Scientist: The target is an HPt domain-containing protein from Arthrobacter, possibly just one domain of it. The site spans helical surfaces and neighbouring loops, including the C-terminal tail.

The target sequence is MAALPAAAPLVDPAALQDLGVQLDSPAVAKGFARDYTKMWDQRYRSLASALERGDLAGSMDAVLSLKTSSAMVGGLRLAQLAGELEGALRAGDMDHALSLLHDVAERGDETVDELQFSYVLWES

Our starting antibody Fv is VH: QVQLQQSGPELVRPGVSVKISCKGSGYTFKSSYMHWVKQSHAESLEWIGVIFAADGETNYNQKFKDKATMTVDISSSTAYLELARLTSEDSAIYYCARQDLTEPRLDYWGQGTLVTVSS VL: DIVMTQTPKFLLVSAGDKVTITCKASQSLSDRLTWYQQKPGQSPKLLIYYSSSRYAGVPDRFTGSGYGTDFTFTISTVQAEDLAVYFCQQLNSSPATFGGGTKVEIK

Colleague: Numbering runs sequentially along each chain, without an antibody scheme. All structures and binding outcomes here are computed, not measured. We compare each mutant with the template, the best design so far.

Scientist: What about heavy-chain N59D with light-chain S94N and A96S? N59 and S94 pack against target W122, A96 grazes it, and N59 hydrogen-bonds to the target's E123 backbone.

Colleague: The predicted effect is strongly negative, and no reliable pose emerges. Aspartate cannot donate a hydrogen bond as asparagine can, but any of the mutations could be responsible.

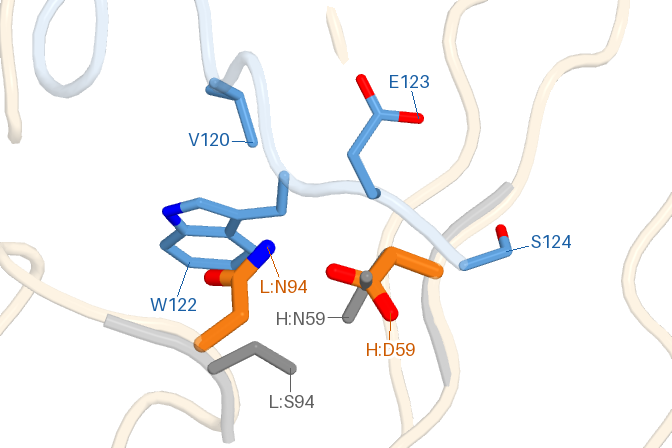
Heavy-chain N59D and light-chain S94N overlaid on the template's pose near target W122 and E123, with old side chains gray, new ones orange and target residues blue. Dashes in these pictures mark polar contacts in a single prediction; the text follows the consensus of the predictions, so the two can differ.

Scientist: Heavy-chain F52 rests against target P26 and K30. How does F52Y fare?

Colleague: It underperforms badly in silico, with no dependable placement. The added hydroxyl may lack room or a polar partner.

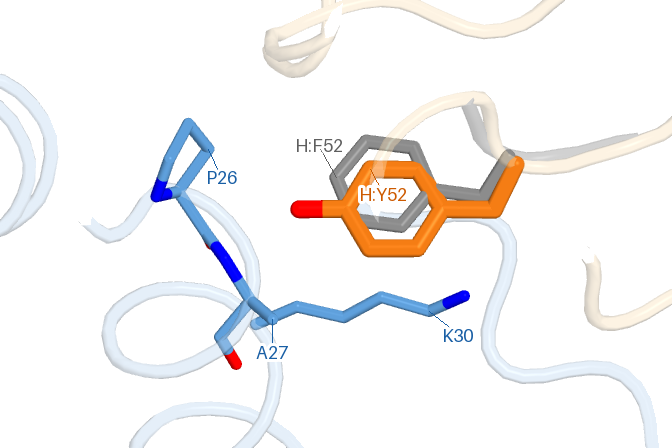
Heavy-chain F52Y overlaid on the template's pose near target P26, A27 and K30.

Scientist: Consider heavy-chain D55G and E57P with light-chain S93T. E57 forms salt bridges with target K30 and R34, D55 brushes A27 and K30, and S93 brushes W122.

Colleague: This is predicted to weaken binding greatly, and the pose is uncertain. Removing acids beside a basic patch is a plausible cause, though glycine and proline could also reshape CDR-H2.

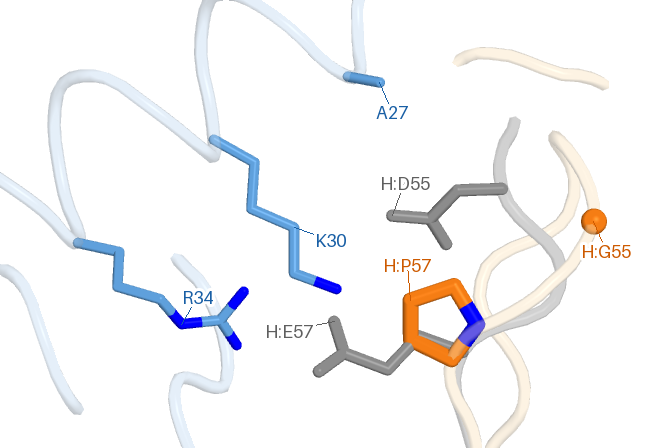
Heavy-chain D55G and E57P overlaid on the template's pose near target A27, K30 and R34.

Scientist: And light-chain R32I? The arginine lies against target D113 and F117 and forms a salt bridge with E114.

Colleague: The mutant falls far behind in silico, without a trustworthy pose. Isoleucine probably lacks the reach and positive charge suited to this acidic helix.

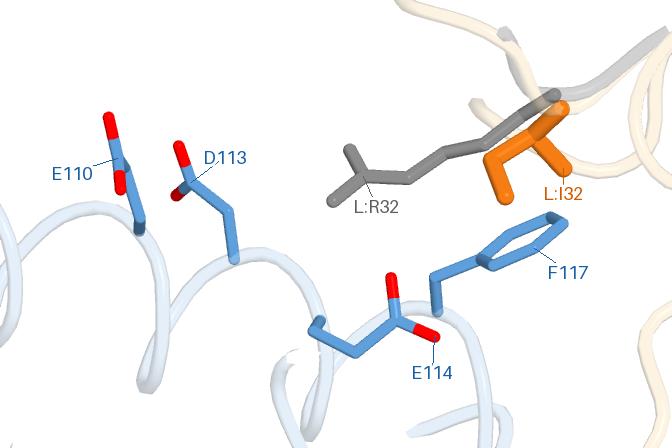
Light-chain R32I overlaid on the template's pose near target D113, E114 and F117.

Scientist: Heavy-chain Y33 packs against target V120 and hydrogen-bonds to the Y119 backbone. What does Y33D do?

Colleague: Its predicted effect is severely negative, with no convincing arrangement. I suspect a small charged group poorly replaces a ring against these largely nonpolar neighbours.

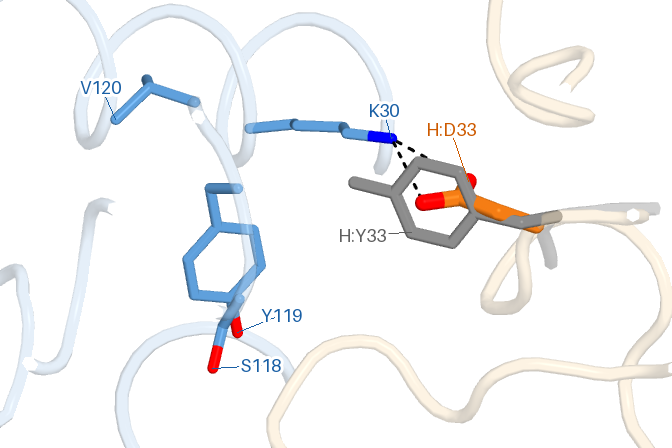
Heavy-chain Y33D with target K30, S118, Y119 and V120.

Scientist: Suppose we combine heavy-chain A54P with light-chain Y50H and S94N. A54 contacts target A27, Y50 contacts F117 and hydrogen-bonds to E114, and S94 contacts W122.

Colleague: Predicted binding is essentially unchanged, so we keep the template. The proline meets target P26, the histidine only skims F117, and the asparagine stays against W122. Heavy-chain N59 and light-chain N92 gain hydrogen bonds to target W122, and light-chain R32 gains a salt bridge to D113, perhaps offsetting the lost E114 bond.

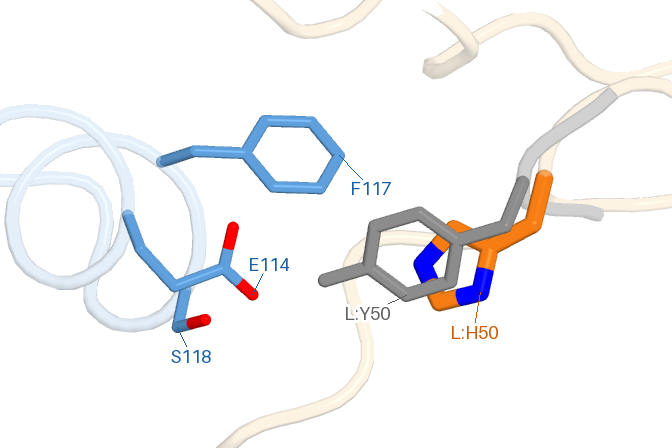
Light-chain Y50H with target E114, F117 and S118.

Scientist: Light-chain L91 only lightly touches target F117 and W122. What happens with L91Y?

Colleague: It underperforms in silico and yields no reliable pose. A rigid ring may fit poorly beside those target aromatics.

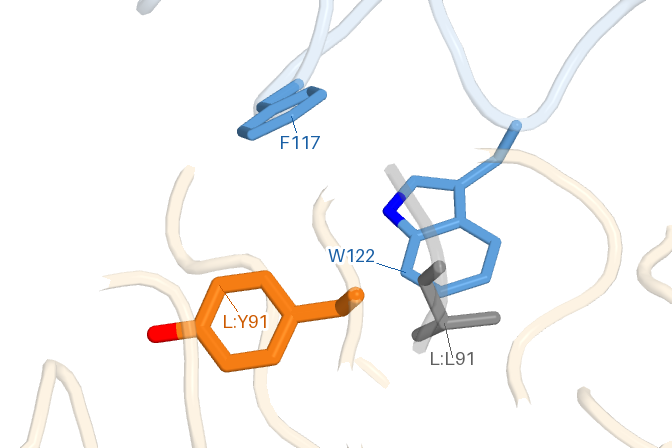
Light-chain L91Y with target F117 and W122.

Scientist: And light-chain L91H, replacing the same leucine with a smaller ring?

Colleague: That is also predicted to weaken binding, again with uncertain placement. Both results suggest that leucine's flexible, nonpolar shape suits this spot better than a ring with a polar group.

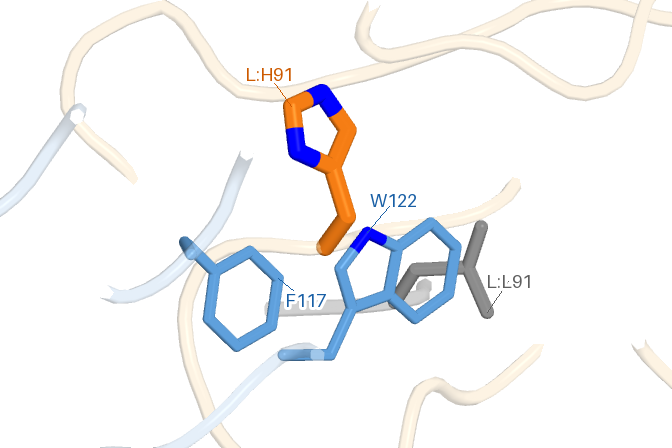
Light-chain L91H with target F117 and W122.

Scientist: Neighbouring light-chain N92 also grazes target F117 and W122. How about N92E?

Colleague: The predicted effect is large and negative, and no pose is convincing. Those faint contacts don't explain it, although extra negative charge may be unwelcome near the target's acidic helix.

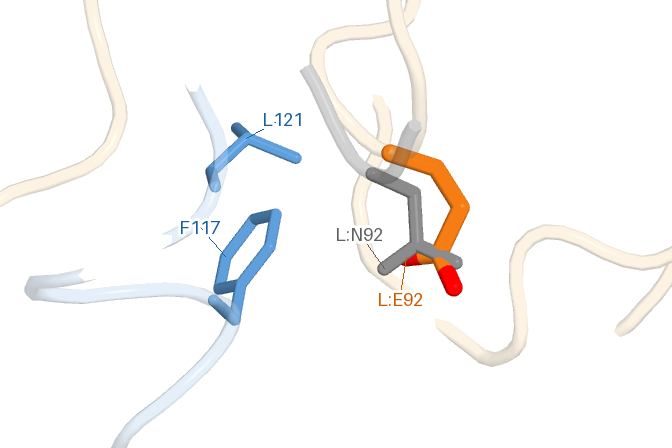
Light-chain N92E with target F117 and L121.

Scientist: Take heavy-chain Y33F, T102G and P104G together. Y33 contacts target V120 and bonds to the Y119 backbone. T102 contacts P13 and Y119 and hydrogen-bonds to Q17, while P104 sits against F117 and S118.

Colleague: This mutant outperforms the template by a wide margin in silico, and all three mutations carry forward. F33 packs against target K30, Y119 and V120. G102 forms a backbone-to-backbone hydrogen bond with S118, while G104 makes little contact. Heavy-chain Q99 also bonds to the target's S118 backbone, and heavy-chain L101 reaches target K30. The glycines may let CDR-H3 settle against the helix end, but no mutation can be credited alone.

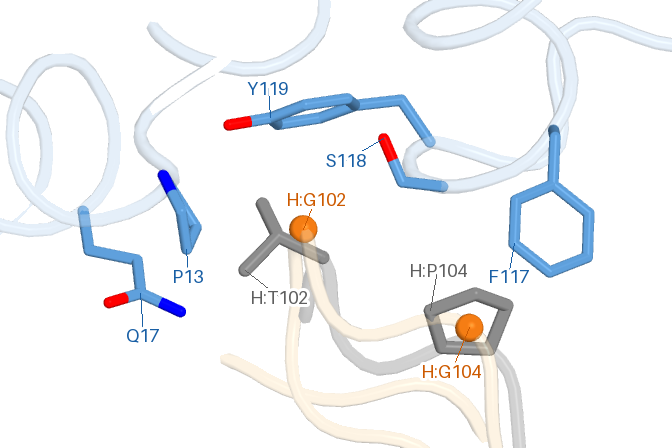
Heavy-chain T102G and P104G with target P13, Q17, F117, S118 and Y119.

Scientist: On this new template, what about light-chain R32V? The arginine still lies across target D113, E114 and F117, paired with E114.

Colleague: It is predicted to weaken binding sharply. Valine retains only the F117 contact, and a new hydrogen bond from light-chain S30 to target D113 apparently cannot compensate. As with isoleucine, lost charge and reach are the likely problem.

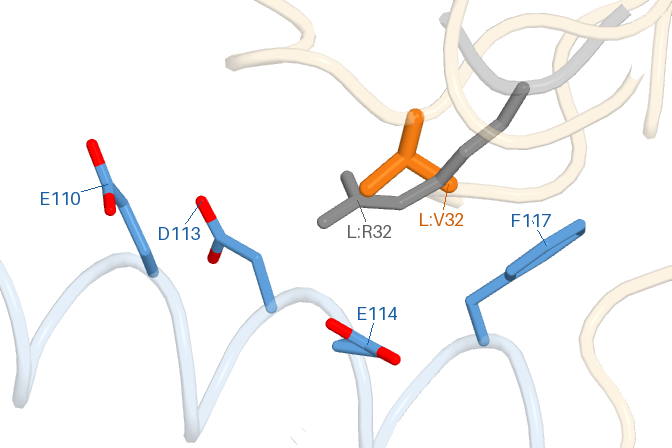
Light-chain R32V with target E110, D113, E114 and F117.

Scientist: Now heavy-chain S31I with light-chain Y50F and S94G? S31 contacts target P26, Y50 packs against E114 and F117 and hydrogen-bonds to E114, and S94 contacts W122.

Colleague: The combination underperforms heavily in silico. I31 still meets P26, and F50 keeps its packing but loses the hydrogen bond. G94 hardly reaches target W122, and heavy-chain N59 stops packing there, although light-chain L91 gains a backbone bond to it. Losses at either E114 or W122 could contribute.

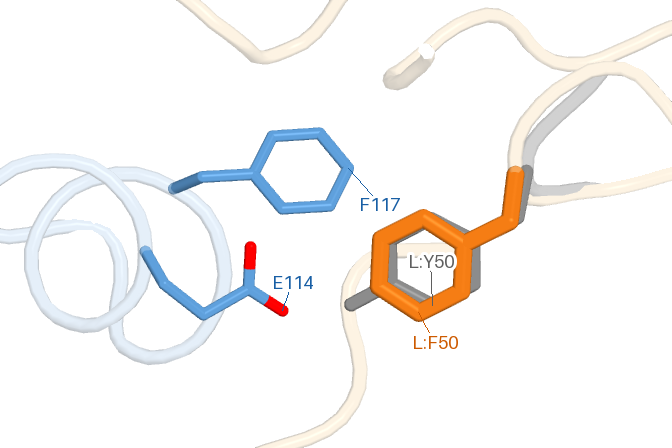
Light-chain Y50F with target E114 and F117.

Scientist: What of heavy-chain E103Q and G104A with light-chain S93G? E103 hydrogen-bonds to target Q17, G104 skims F117 and S118, and S93 skims W122.

Colleague: The predicted effect is negative. Q103 loses the Q17 bond, A104 packs against F117 and S118, and G93 remains peripheral. The lost bond or a less flexible CDR-H3 might outweigh the added packing, but the mutations aren't separated.

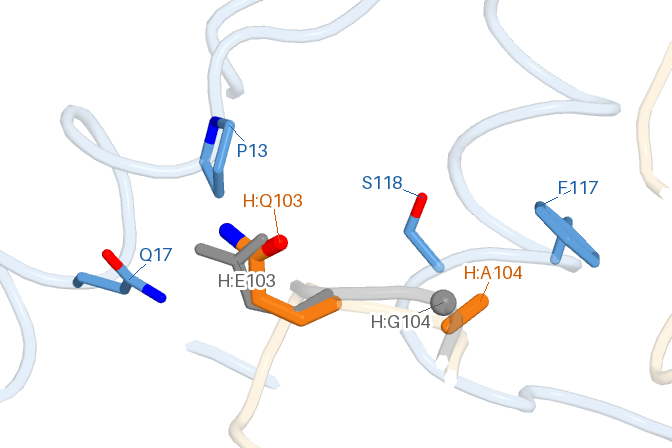
Heavy-chain E103Q and G104A with target P13, Q17, F117 and S118.

Scientist: Heavy-chain K30 forms a salt bridge with target D24 and rests on P26. How does K30T compare?

Colleague: It does far worse in silico. Threonine loses the salt bridge and scarcely reaches P26. Heavy-chain A54 leaves target P26 and A27, and heavy-chain F33 trades V120 for L121. The lysine probably anchors this edge of the interface.

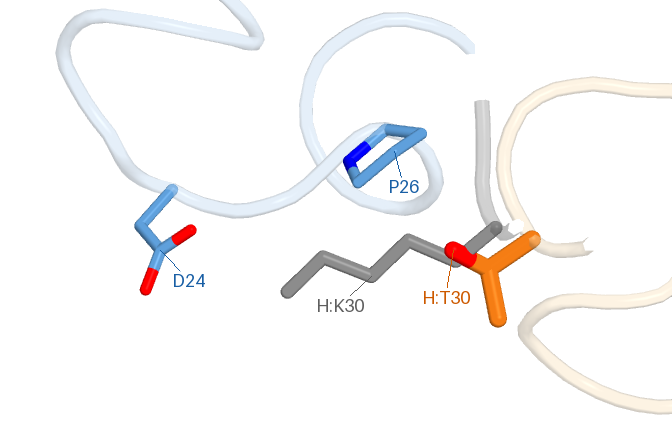
Heavy-chain K30T with target D24 and P26.

Scientist: In this template, the backbone of light-chain N92 hydrogen-bonds to target W122. What about N92S?

Colleague: It is predicted to weaken binding substantially. That bond survives, but heavy-chain Q99 loses its bond to target S118. The local contacts offer no explanation. Since glutamate also fares poorly, asparagine may help shape the loop.

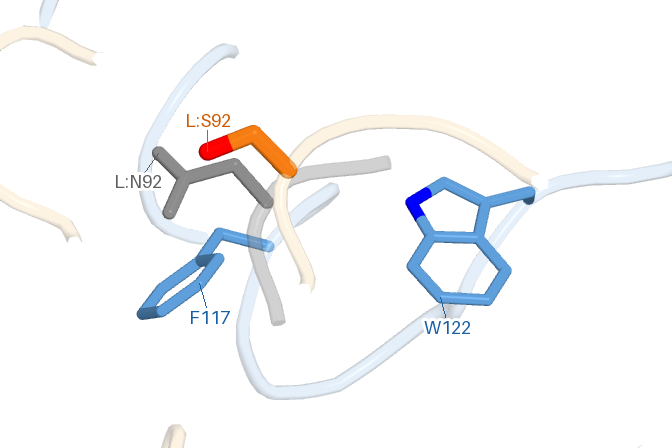
Light-chain N92S with target F117 and W122.

Scientist: And light-chain Y50F alone, at the tyrosine that contacts target F117 and bonds to E114?

Colleague: The predicted effect is strongly negative. The ring stays on F117 but loses E114, and the bond from heavy-chain Q99 to target S118 disappears. The hydroxyl seems important here. The histidine mutant lost the E114 bond without a net penalty, but it had other mutations and an earlier template.

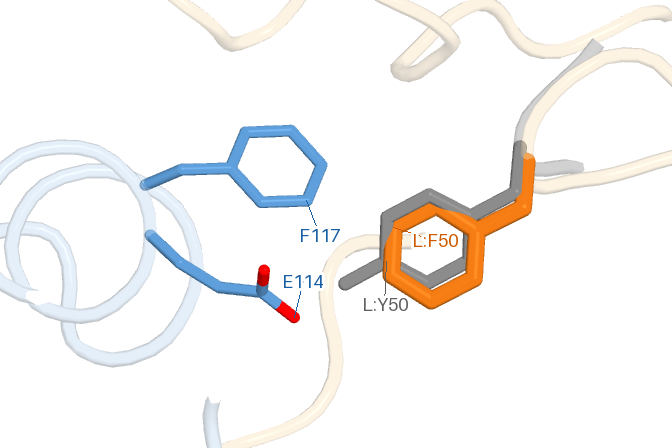
Light-chain Y50F with target E114 and F117.

Scientist: Heavy-chain L101 packs against target K30 and Y119, and its backbone hydrogen-bonds to Q17. What does L101F do?

Colleague: It outperforms the template in silico and is carried forward. Phenylalanine keeps those contacts and adds packing against target L16, Q17 and A29, while heavy-chain D55 gains a salt bridge with target K30. The larger ring probably fills the space between the helices more completely.

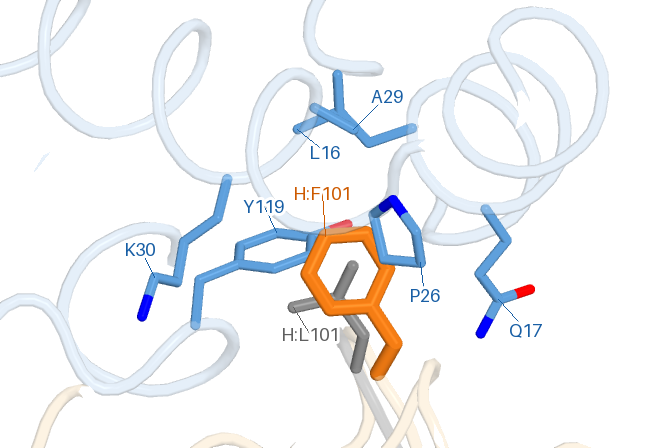
Heavy-chain L101F with target L16, Q17, P26, A29, K30 and Y119.

Scientist: Which design is best overall?

Colleague: The one with heavy-chain Y33F, L101F, T102G and P104G, and the original light chain. It far outperforms the start in silico, with a confidently modelled interface.

Its sequence is VH: QVQLQQSGPELVRPGVSVKISCKGSGYTFKSSFMHWVKQSHAESLEWIGVIFAADGETNYNQKFKDKATMTVDISSSTAYLELARLTSEDSAIYYCARQDFGEGRLDYWGQGTLVTVSS VL: DIVMTQTPKFLLVSAGDKVTITCKASQSLSDRLTWYQQKPGQSPKLLIYYSSSRYAGVPDRFTGSGYGTDFTFTISTVQAEDLAVYFCQQLNSSPATFGGGTKVEIK

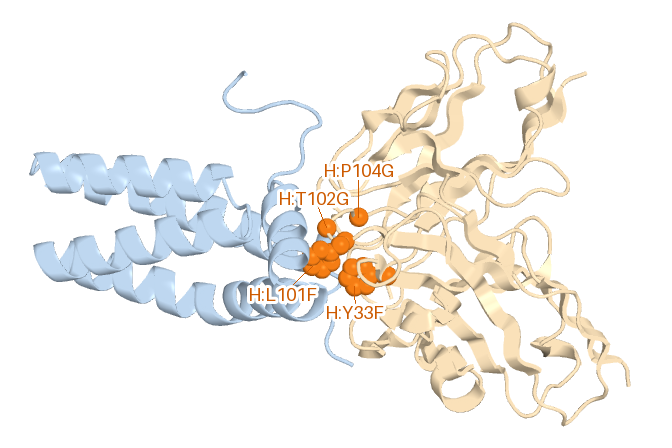
The final complex, with the target pale blue, the binder pale orange and side chains differing from the start as orange spheres.

Scientist: So what does this target want from a binder?

Colleague: The predictions favor aromatic packing surrounded by matched charges. Heavy-chain F101 fits among target L16, A29, K30 and Y119, with heavy-chain F33 against Y119 and V120, and heavy-chain F52 against P26 and K30. Glycines at heavy-chain 102 and 104 are favored in combination with F33, and the modelled CDR-H3 hydrogen-bonds to target Q17 and the S118 backbone.

Around that core, they favor heavy-chain K30 opposite target D24, heavy-chain D55 and E57 at the target's basic K30 and R34 patch, and light-chain R32 and Y50 at target E114. Heavy-chain W47 and N59 and light-chain S94 pack around target W122.

They disfavor removing those charges or the light-chain Y50 hydroxyl, and placing aspartate at heavy-chain 33 or tyrosine at heavy-chain 52. Light-chain L91 and N92 look best left alone, since even lightly contacting positions can be costly to change.